# Side-chain swaps in a minibinder against a peptidase M15A C-terminal domain-containing protein

Target sequence: MKKISTFVSYKEATASATAARLGIDNTPGTETLKRMAYVADRVHTPLREHFNIPIPVTSFYRSSKLNSAIGGARSSQHVKGEAMDLDLGSGVNGVQNRDLFEYIRKYLAFDQLIWEFGTGEDPDWVHVSLVKEGNRREILKATKVNGKTTYVPYN

Starting binder sequence: MTEAEFAALVERLEPLFRRYDAAVAAGASSFDALFSDPADARQFERDLSLFDRGRFLFRNRRFYRRR

Backbone model:
């Protein structure tokens, strides 16, 4: 109940300052929680065990209303509990967001893996999704072009 | 995002949060009603997304401080 997986609490997986400030309910249903546990166990846990650092989950579950409020895509996998955003900030013990991205790309199963923005050698954060069947292994980079978010293949 | 950038973001959001509170108190059920210009609504959505990211990052300062 208090944990989604070994290293991810329910509170971390459902927290949103926007939801709290605007009074938006961000409570996942039971089936969504099962999908969140599946993702966390198979992506967050291996990352945490490999790098031996805390890995913040800055966004995980988003209710449809929360997703809309922050300009998320209508089809966002966050709404289904299938995606999480990982962000080490300026880095943790020499580990950067790019290191998380590359480890997932090389060693883990995923549906979508996104290099989110960034002005240097690191993305601003890593978006990763995973489903039980039909994972696409789609690798994308998000950029801003004239104020618009654009996704391109990123190999 | 720097801590200074996050502070500036919070300052920009304060009046919009007050407008939202007033609109809800008056019976509004959607924040889309806050704006006549769609560009301003898109900027608000972006700012809320950054608010979530920045708030979390600076809550765990040990891992987010600049070197």
């Amino acid at each position: 109940m208090k944990k989604i997986s070994t290293f991810v609490s329910y509170k971390e997986a459902t927290a949103s300052a926007t939801a709290a400030r605007l009074g938006i309910d961000n409570t996942p249903g039971t089936e969504t929680l099962k999908r969140m546990a599946y993702v966390a166990d198979r992506v967050h846990t291996p990352l945490r065990e490999h790098f031996n650092i805390p890995i913040p989950v800055t966004s995980f579950y988003r209710s449809s209303k929360l997703n809309s409020a922050i300009g998320g895509a209508r089809s966002s996998q966050h709404v289904k509990g299938e995606a999480m955003d990982l962000d080490l900030g300026s880095g943790v013990n020499g580990v950067q967001n790019r290191d998380l991205f590359e480890y997932i790309r090389k060693y883990l199963a995923f549906d979508q893996l996104i290099w989110e923005f960034g002005t240097g050698e690191d993305p601003d954060w890593v978006h990763v999704s995973l489903v039980k069947e039909g994972n696409r292994r789609e690798i994308l980079k998000a950029t801003k072009v004239n104020g618009k978010t654009t996704y391109v293949p990123y190999n | 995002m720097t801590e200074a950038e996050f502070a500036a973001l919070v300052e920009r959001l304060e009046p919009l949060f007050r407008r939202y509170d007033a609109a809800v108190a008056a019976g509004a059920s959607s924040f889309d009603a806050l704006f006549s210009d769609p560009a301003d609504a898109r900027q608000f959505e972006r700012d809320l997304s950054l608010f979530d990211r920045g708030r979390f990052l600076f809550r765990n300062r040990r891992f987010y401080r600049r070197r």

All structures and outcomes described here come from computation rather than experiment.

## 1. F17Q+E45L+R53N

Once F17Q+E45L+R53N is introduced, the predicted interaction weakens sharply, and no reliable binding mode emerges. In the starting binder, F17 of helix 1 rests on target R21 and L22. In helix 2, E45 covers target A69, I70 and G71, while R53 forms a salt bridge with target D87. Losing the ring and both charges may unsettle all these sites, and the starting design remains the incumbent.

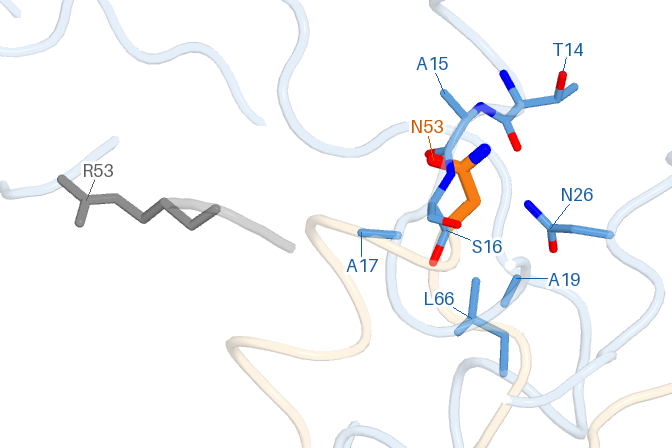
R53N, laid onto the earlier pose near target A15, S16 and A17, with the old side chain gray, the new one orange and target residues blue. In every panel, a dashed line is a polar contact in that particular model; a bond that most other predictions lack is treated as absent in the text.

## 2. S49D+L57R

The S49D+L57R mutant is set against the incumbent, and its predicted binding is far superior. On helix 2, D49 settles against target I70, which serine only grazed, and position 57 moves from target D87 to G89. Arginine may suit this acidic neighbourhood better than leucine. However, binder R53 loses its bridge to D87 and approaches the like-charged target R62, so the contacts explain the gain poorly. Both swaps carry forward.

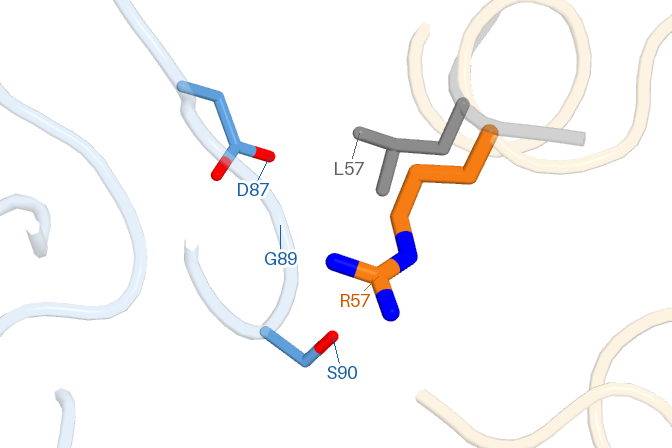
L57R beside target D87, G89 and S90.

## 3. F31L+E45R+R55A

Owing to F31L+E45R+R55A, the modelled complex strengthens. R45 still covers target A69 to G71 and adds a hydrogen bond to the backbone of target S68, plausibly because arginine can donate where glutamate cannot. In the binder's loop, L31 keeps target A69 but cedes target L22 to binder L48. A55, on helix 2, largely withdraws from target A17. The swaps share the credit, and this mutant becomes the incumbent.

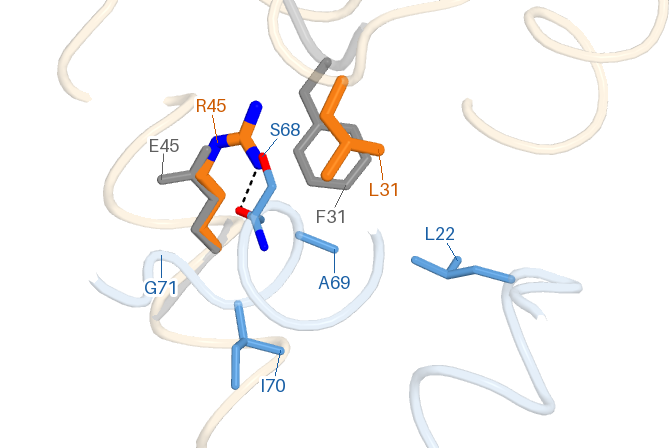
E45R and F31L with target L22 and S68 to G71.

## 4. F17D+D21N+R65K

For F17D+D21N+R65K, a severe impairment is probable, with no dependable pose. On helix 1, F17D puts a charge where a ring lay against target L22 and R21, and D21N neutralizes the salt-bridge partner of R21. These seem likelier causes than the swap at binder R65, a tail residue without lasting contact.

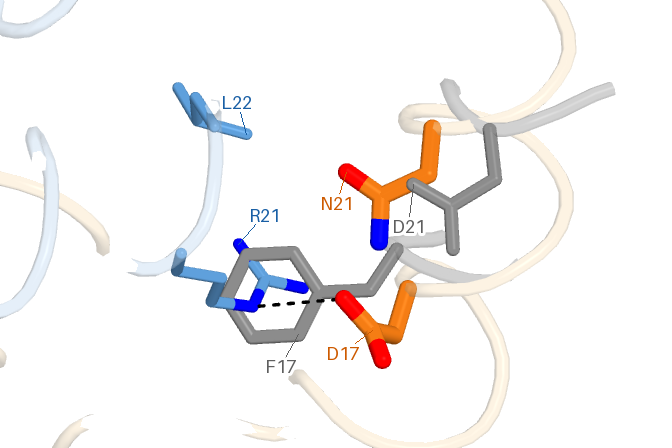
F17D and D21N beside target R21 and L22.

## 5. L31M+R53M+R65K

The predicted affinity of L31M+R53M+R65K is heavily compromised, and the binder docks differently. The incumbent's R53 pairs with target D85 and lies against W125. Methionine cannot form that ion pair, which may explain why it turns up on target P56 and T58 instead. M31 reaches target L22 and makes a backbone hydrogen bond with A69, while K65 stays uninvolved.

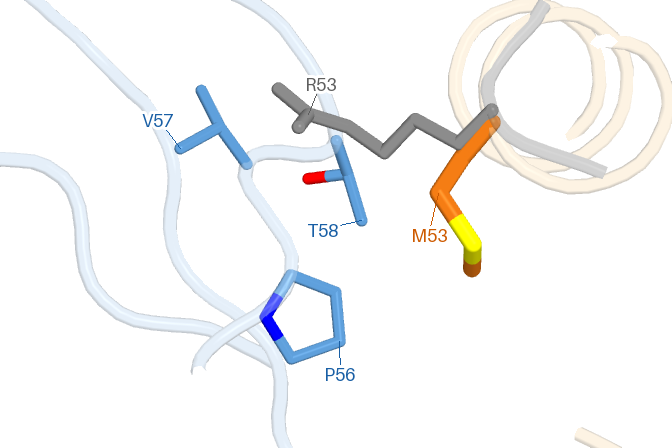
R53M near target P56, V57 and T58, with the old binder laid onto the new pose.

## 6. R53N+R66Y

The interface after R53N+R66Y is plausibly far less stable, and the model cannot place the binder with confidence. Binder R66, in the tail, has no persistent partner, so suspicion falls on position 53. Asparagine has neither the charge to pair with target D85 nor arginine's long flank to lay against W125.

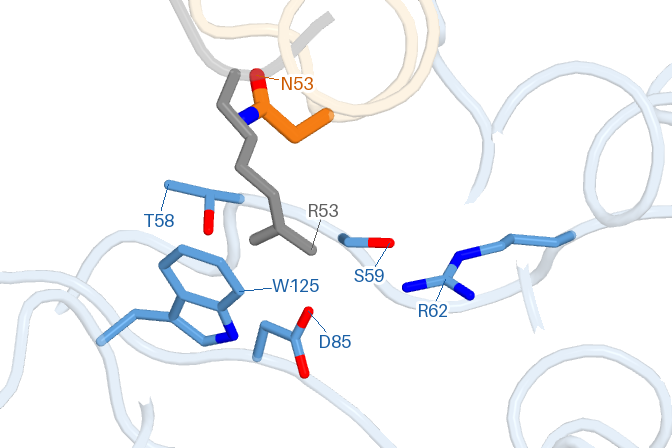
R53N laid onto the earlier pose, near target R62, D85 and W125.

## 7. R45Y+D52Q+F56L

With R45Y+D52Q+F56L introduced, the predicted interaction weakens drastically, leaving no credible pose. Midway along helix 2, the incumbent's D52 hydrogen-bonds to target S16 and the backbone of A17 and T18, an arrangement that longer, neutral glutamine may not reproduce. The mutant also gives up the F56 ring, which covers target E12 and P56 to T58, and the arginine that bonds to target S68.

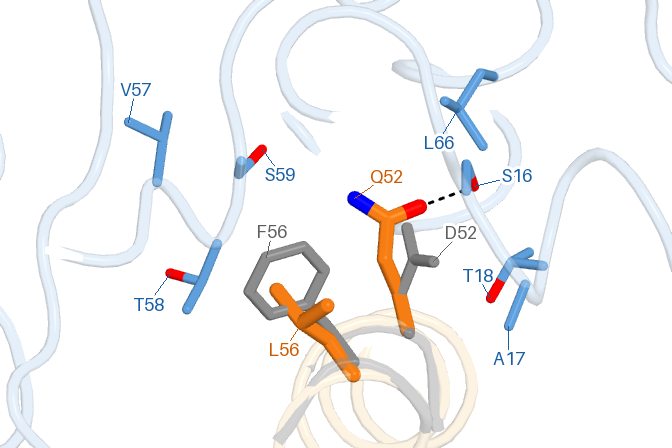
D52Q and F56L with target S16 to T18 and V57 to S59.

## 8. R45D+R46W+D52E

Set against the incumbent, R45D+R46W+D52E is computed to bind far worse, without a trustworthy pose. R46W removes a positive charge near target K144, which might help, but adds considerable bulk. D45 cannot donate a hydrogen bond to target S68. E52 keeps its charge but is longer, hinting that the site at target S16 to T18 demands aspartate's exact reach.

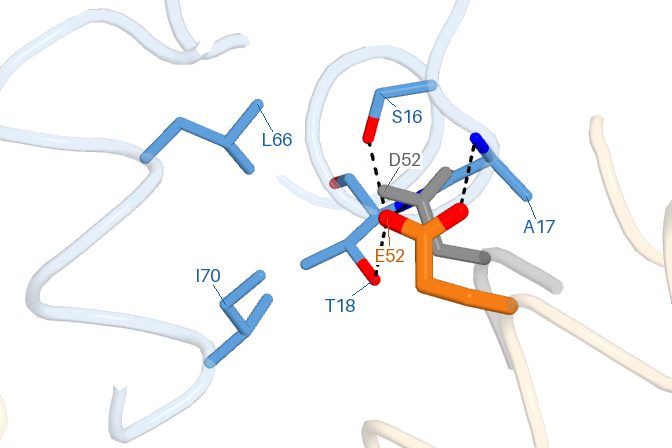
D52E beside target S16, A17 and T18.

## 9. R45H+L48K+D49P

Owing to R45H+L48K+D49P, the modelled complex weakens greatly and has no well-defined pose. Proline replaces the aspartate touching target I70 and probably distorts helix 2. Lysine brings a charge to where binder L48 nestles against target T18 and L22, and histidine may be too short to reach target S68.

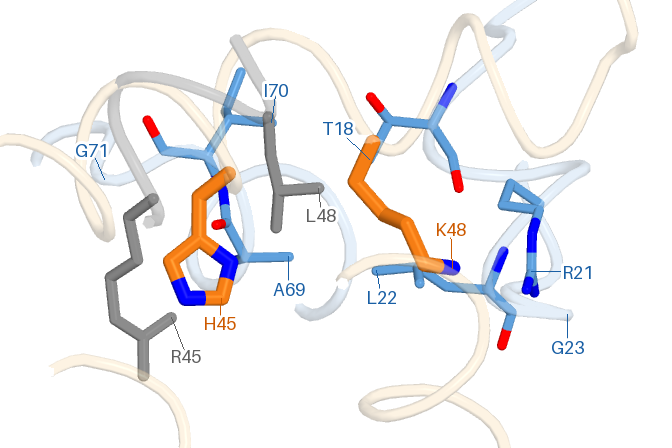
R45H and L48K laid onto the earlier pose, near target T18, L22, A69 and I70.

## 10. Y20D+R45L+D49E

Y20D+R45L+D49E probably impairs binding severely, and the binder adopts another pose. On helix 1, Y20 had lain against target L22 and hydrogen-bonded to its backbone, whereas D20 pairs with target R21. L45 leaves target S68 to G71 for L22, and E49 stays on target I70. The new salt bridge apparently cannot make up for the contacts surrendered.

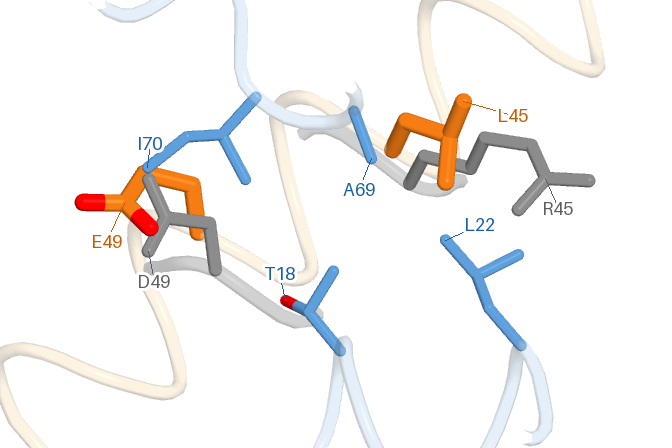
R45L and D49E with target T18, L22, A69 and I70, the old binder laid onto the new pose.

## 11. R45D+A55L+R67S

For R45D+A55L+R67S, predicted affinity is badly compromised. D45 still lies on target A69 to G71 but lacks the hydrogen bond to S68, while L55 restores packing on target A17. The binder's last residue goes from brushing the target loop around V92 to brushing target R48 and P54. The lost bond may matter, but these modest changes hardly account for so large a drop.

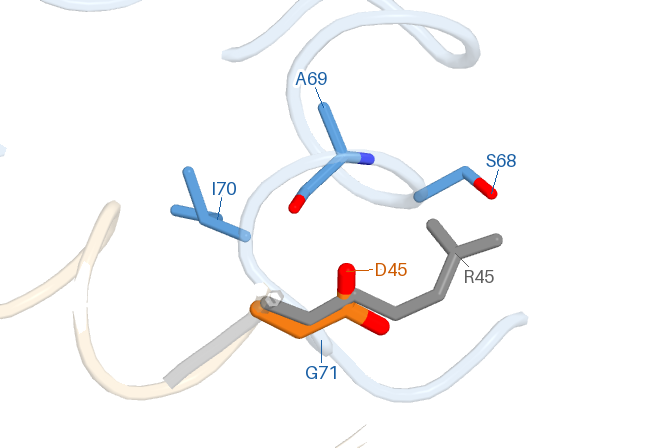
R45D beside target S68 to G71.

## 12. D49Q+R66P+R67K

After D49Q+R66P+R67K, the modelled interface is much less stable, and no convincing pose is found. Glutamine removes a charge beside target I70, and proline restricts the binder's tail, whose R67 only skims target S90 and V92 to G94. Such light contacts leave the result unexplained.

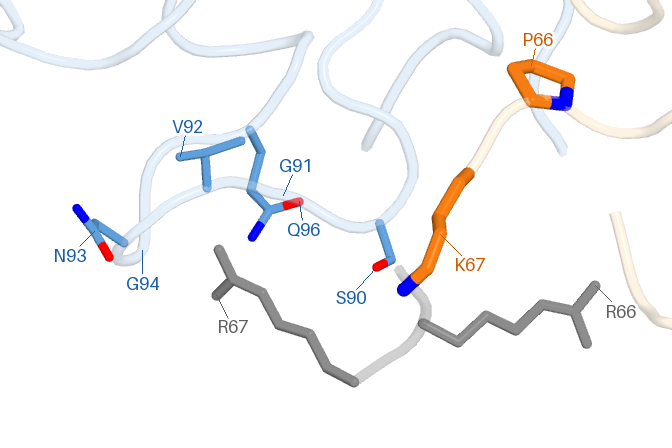
R67K and R66P laid onto the earlier pose, near target S90 to G94.

## 13. D21M+D49N

Once D21M+D49N is introduced, the predicted interaction persists at about the same strength. M21 trades the salt bridge with target R21 for packing on L22, and N49 stays against target I70. The pose shifts, so that binder E14 pairs with R21 while binder Y20 loses its hydrogen bond to L22. This compensation may make both aspartates dispensable here, but the incumbent is retained.

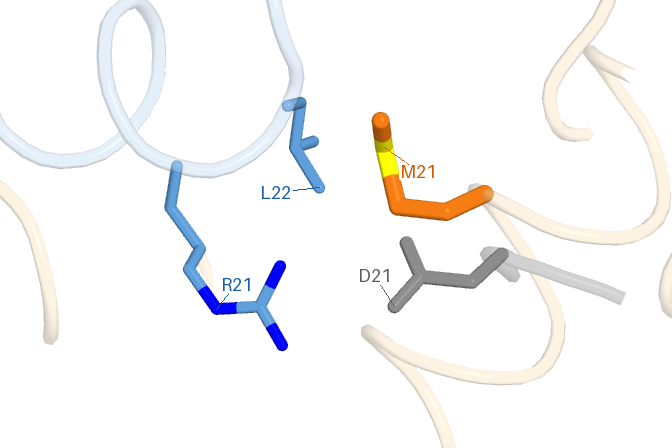
D21M beside target R21 and L22.

## 14. D21M+R67E

Compared with the incumbent, D21M+R67E has far inferior predicted binding and an uncertain pose. D21M again removes the bridge to target R21, a loss tolerated alongside D49N. That points tentatively to the charge reversal at the binder's C terminus, although the faint contacts of R67 offer no mechanism.

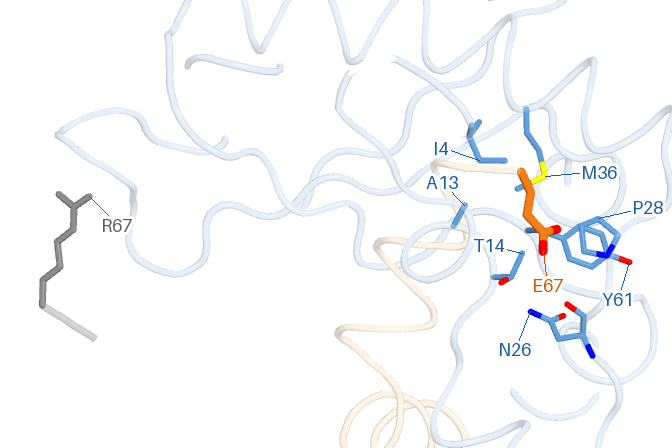
R67E laid onto the earlier pose, near target A13, T14 and Y61.

## 15. F56Y+F58R+F63Y

Owing to F56Y+F58R+F63Y, the complex is predicted to strengthen. Both helix 2 rings keep their seats, Y56 on target E12 and P56 to T58, and Y63 on target P54 and P56. Each now hydrogen-bonds to target E12, and Y56 also bonds to the backbone of V57. Adding hydroxyls without sacrificing packing is the likely benefit, though R58, which has no stable contact, could contribute indirectly. This mutant becomes the incumbent.

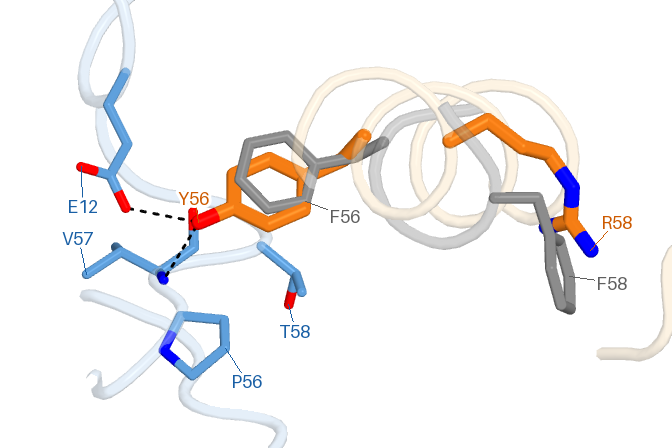
F56Y and F58R with target E12, P56, V57 and T58.

## 16. Y20H+R46A+L48F

For Y20H+R46A+L48F, an impairment is probable. H20 preserves tyrosine's contacts with target L22, and A46 removes the like charge near target K144. F48 keeps its hold on target T18 but exchanges A69 for L22 and I70. Binder L31 and D49 lose target A69 and I70 respectively, suggesting that the larger ring displaces its neighbours, although other loop residues gain contacts.

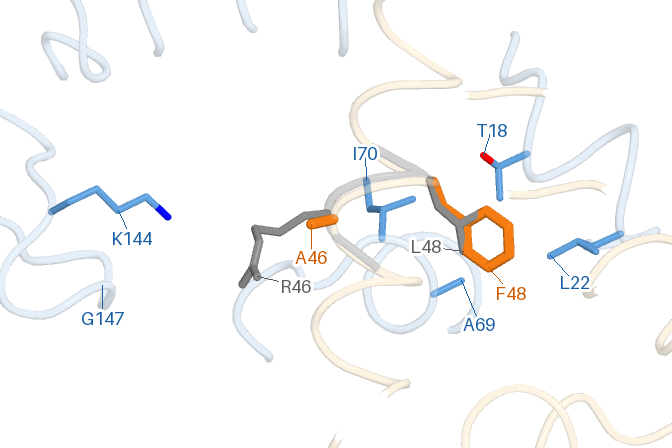
L48F and R46A with target T18, L22, I70 and K144.

## 17. R45V+R53M+Y63I

The computed affinity of R45V+R53M+Y63I is severely compromised, with no secure placement. Nonpolar side chains replace residues that bonded to target S68, D85 and E12, respectively, and the β-branched valine and isoleucine suit a helix less well. Lost polar anchoring along helix 2 is a reasonable explanation.

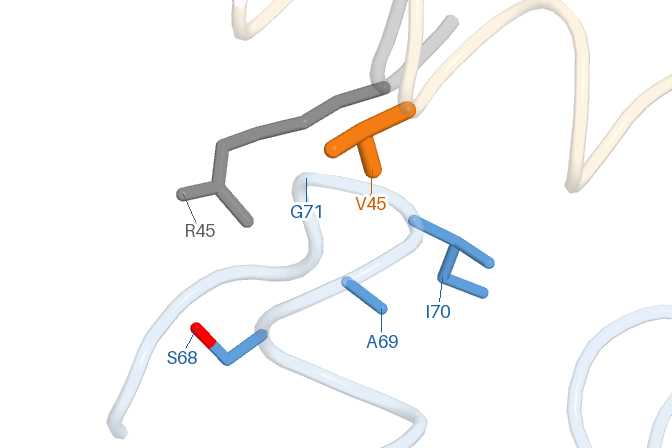
R45V laid onto the earlier pose, beside target S68 to G71.

## 18. Y20S+F51M+R59H

The interface after Y20S+F51M+R59H is plausibly far less stable, and the pose shifts. S20 scarcely reaches target L22, losing tyrosine's packing and hydrogen bond. On helix 2, M51 keeps phenylalanine's contacts with target A17 and T18, and position 59 remains marginal. The missing ring at binder position 20 is the most visible loss, though it is not tested alone.

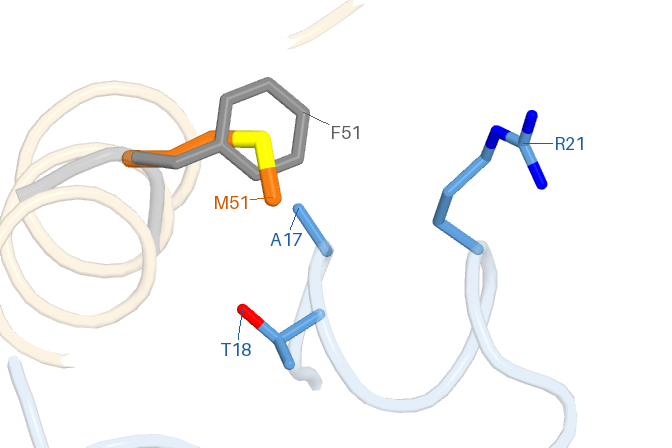
F51M beside target A17, T18 and R21.

## The final design and what the target favors

The best design is mutant 15, which carries F31L+E45R+S49D+R55A+F56Y+L57R+F58R+F63Y. It has a confidently modelled interface and is predicted to bind far better than the starting design.

Final binder sequence: MTEAEFAALVERLEPLFRRYDAAVAAGASSLDALFSDPADARQFRRDLDLFDRGAYRRRNRRYYRRR

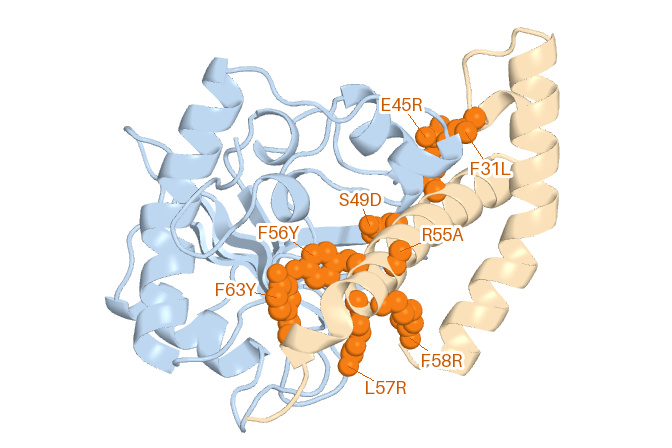
The whole final complex, with the target pale blue, the binder pale orange and side chains that differ from the start as orange spheres.

Because swaps always come in groups, preferences at single positions are inferences. The predictions favor a helix 2 with specific polar anchors: arginine at binder position 45 for the target S68 backbone, aspartate at 52 for target S16 to T18, and arginine at 53 for target D85 and W125. Tyrosines at 56 and 63 suit target P56 and E12, combining ring packing with hydrogen bonding.

Around target T18, L22, A69 and I70, the models favor aromatic residues at binder positions 17 and 20, leucines at 31 and 48, and aspartate or possibly asparagine at 49. Arginine at 57 accompanies a large predicted gain despite making no lasting contact in the final model.

The predictions argue against removing the charge at 53, lengthening D52, replacing R45, stripping the rings from 17 or 20, adding bulk or charge at 48, and putting proline in helix 2. Tail positions 65 to 67 also merit caution, since every mutant altering them fares much worse, although they make little contact with the target.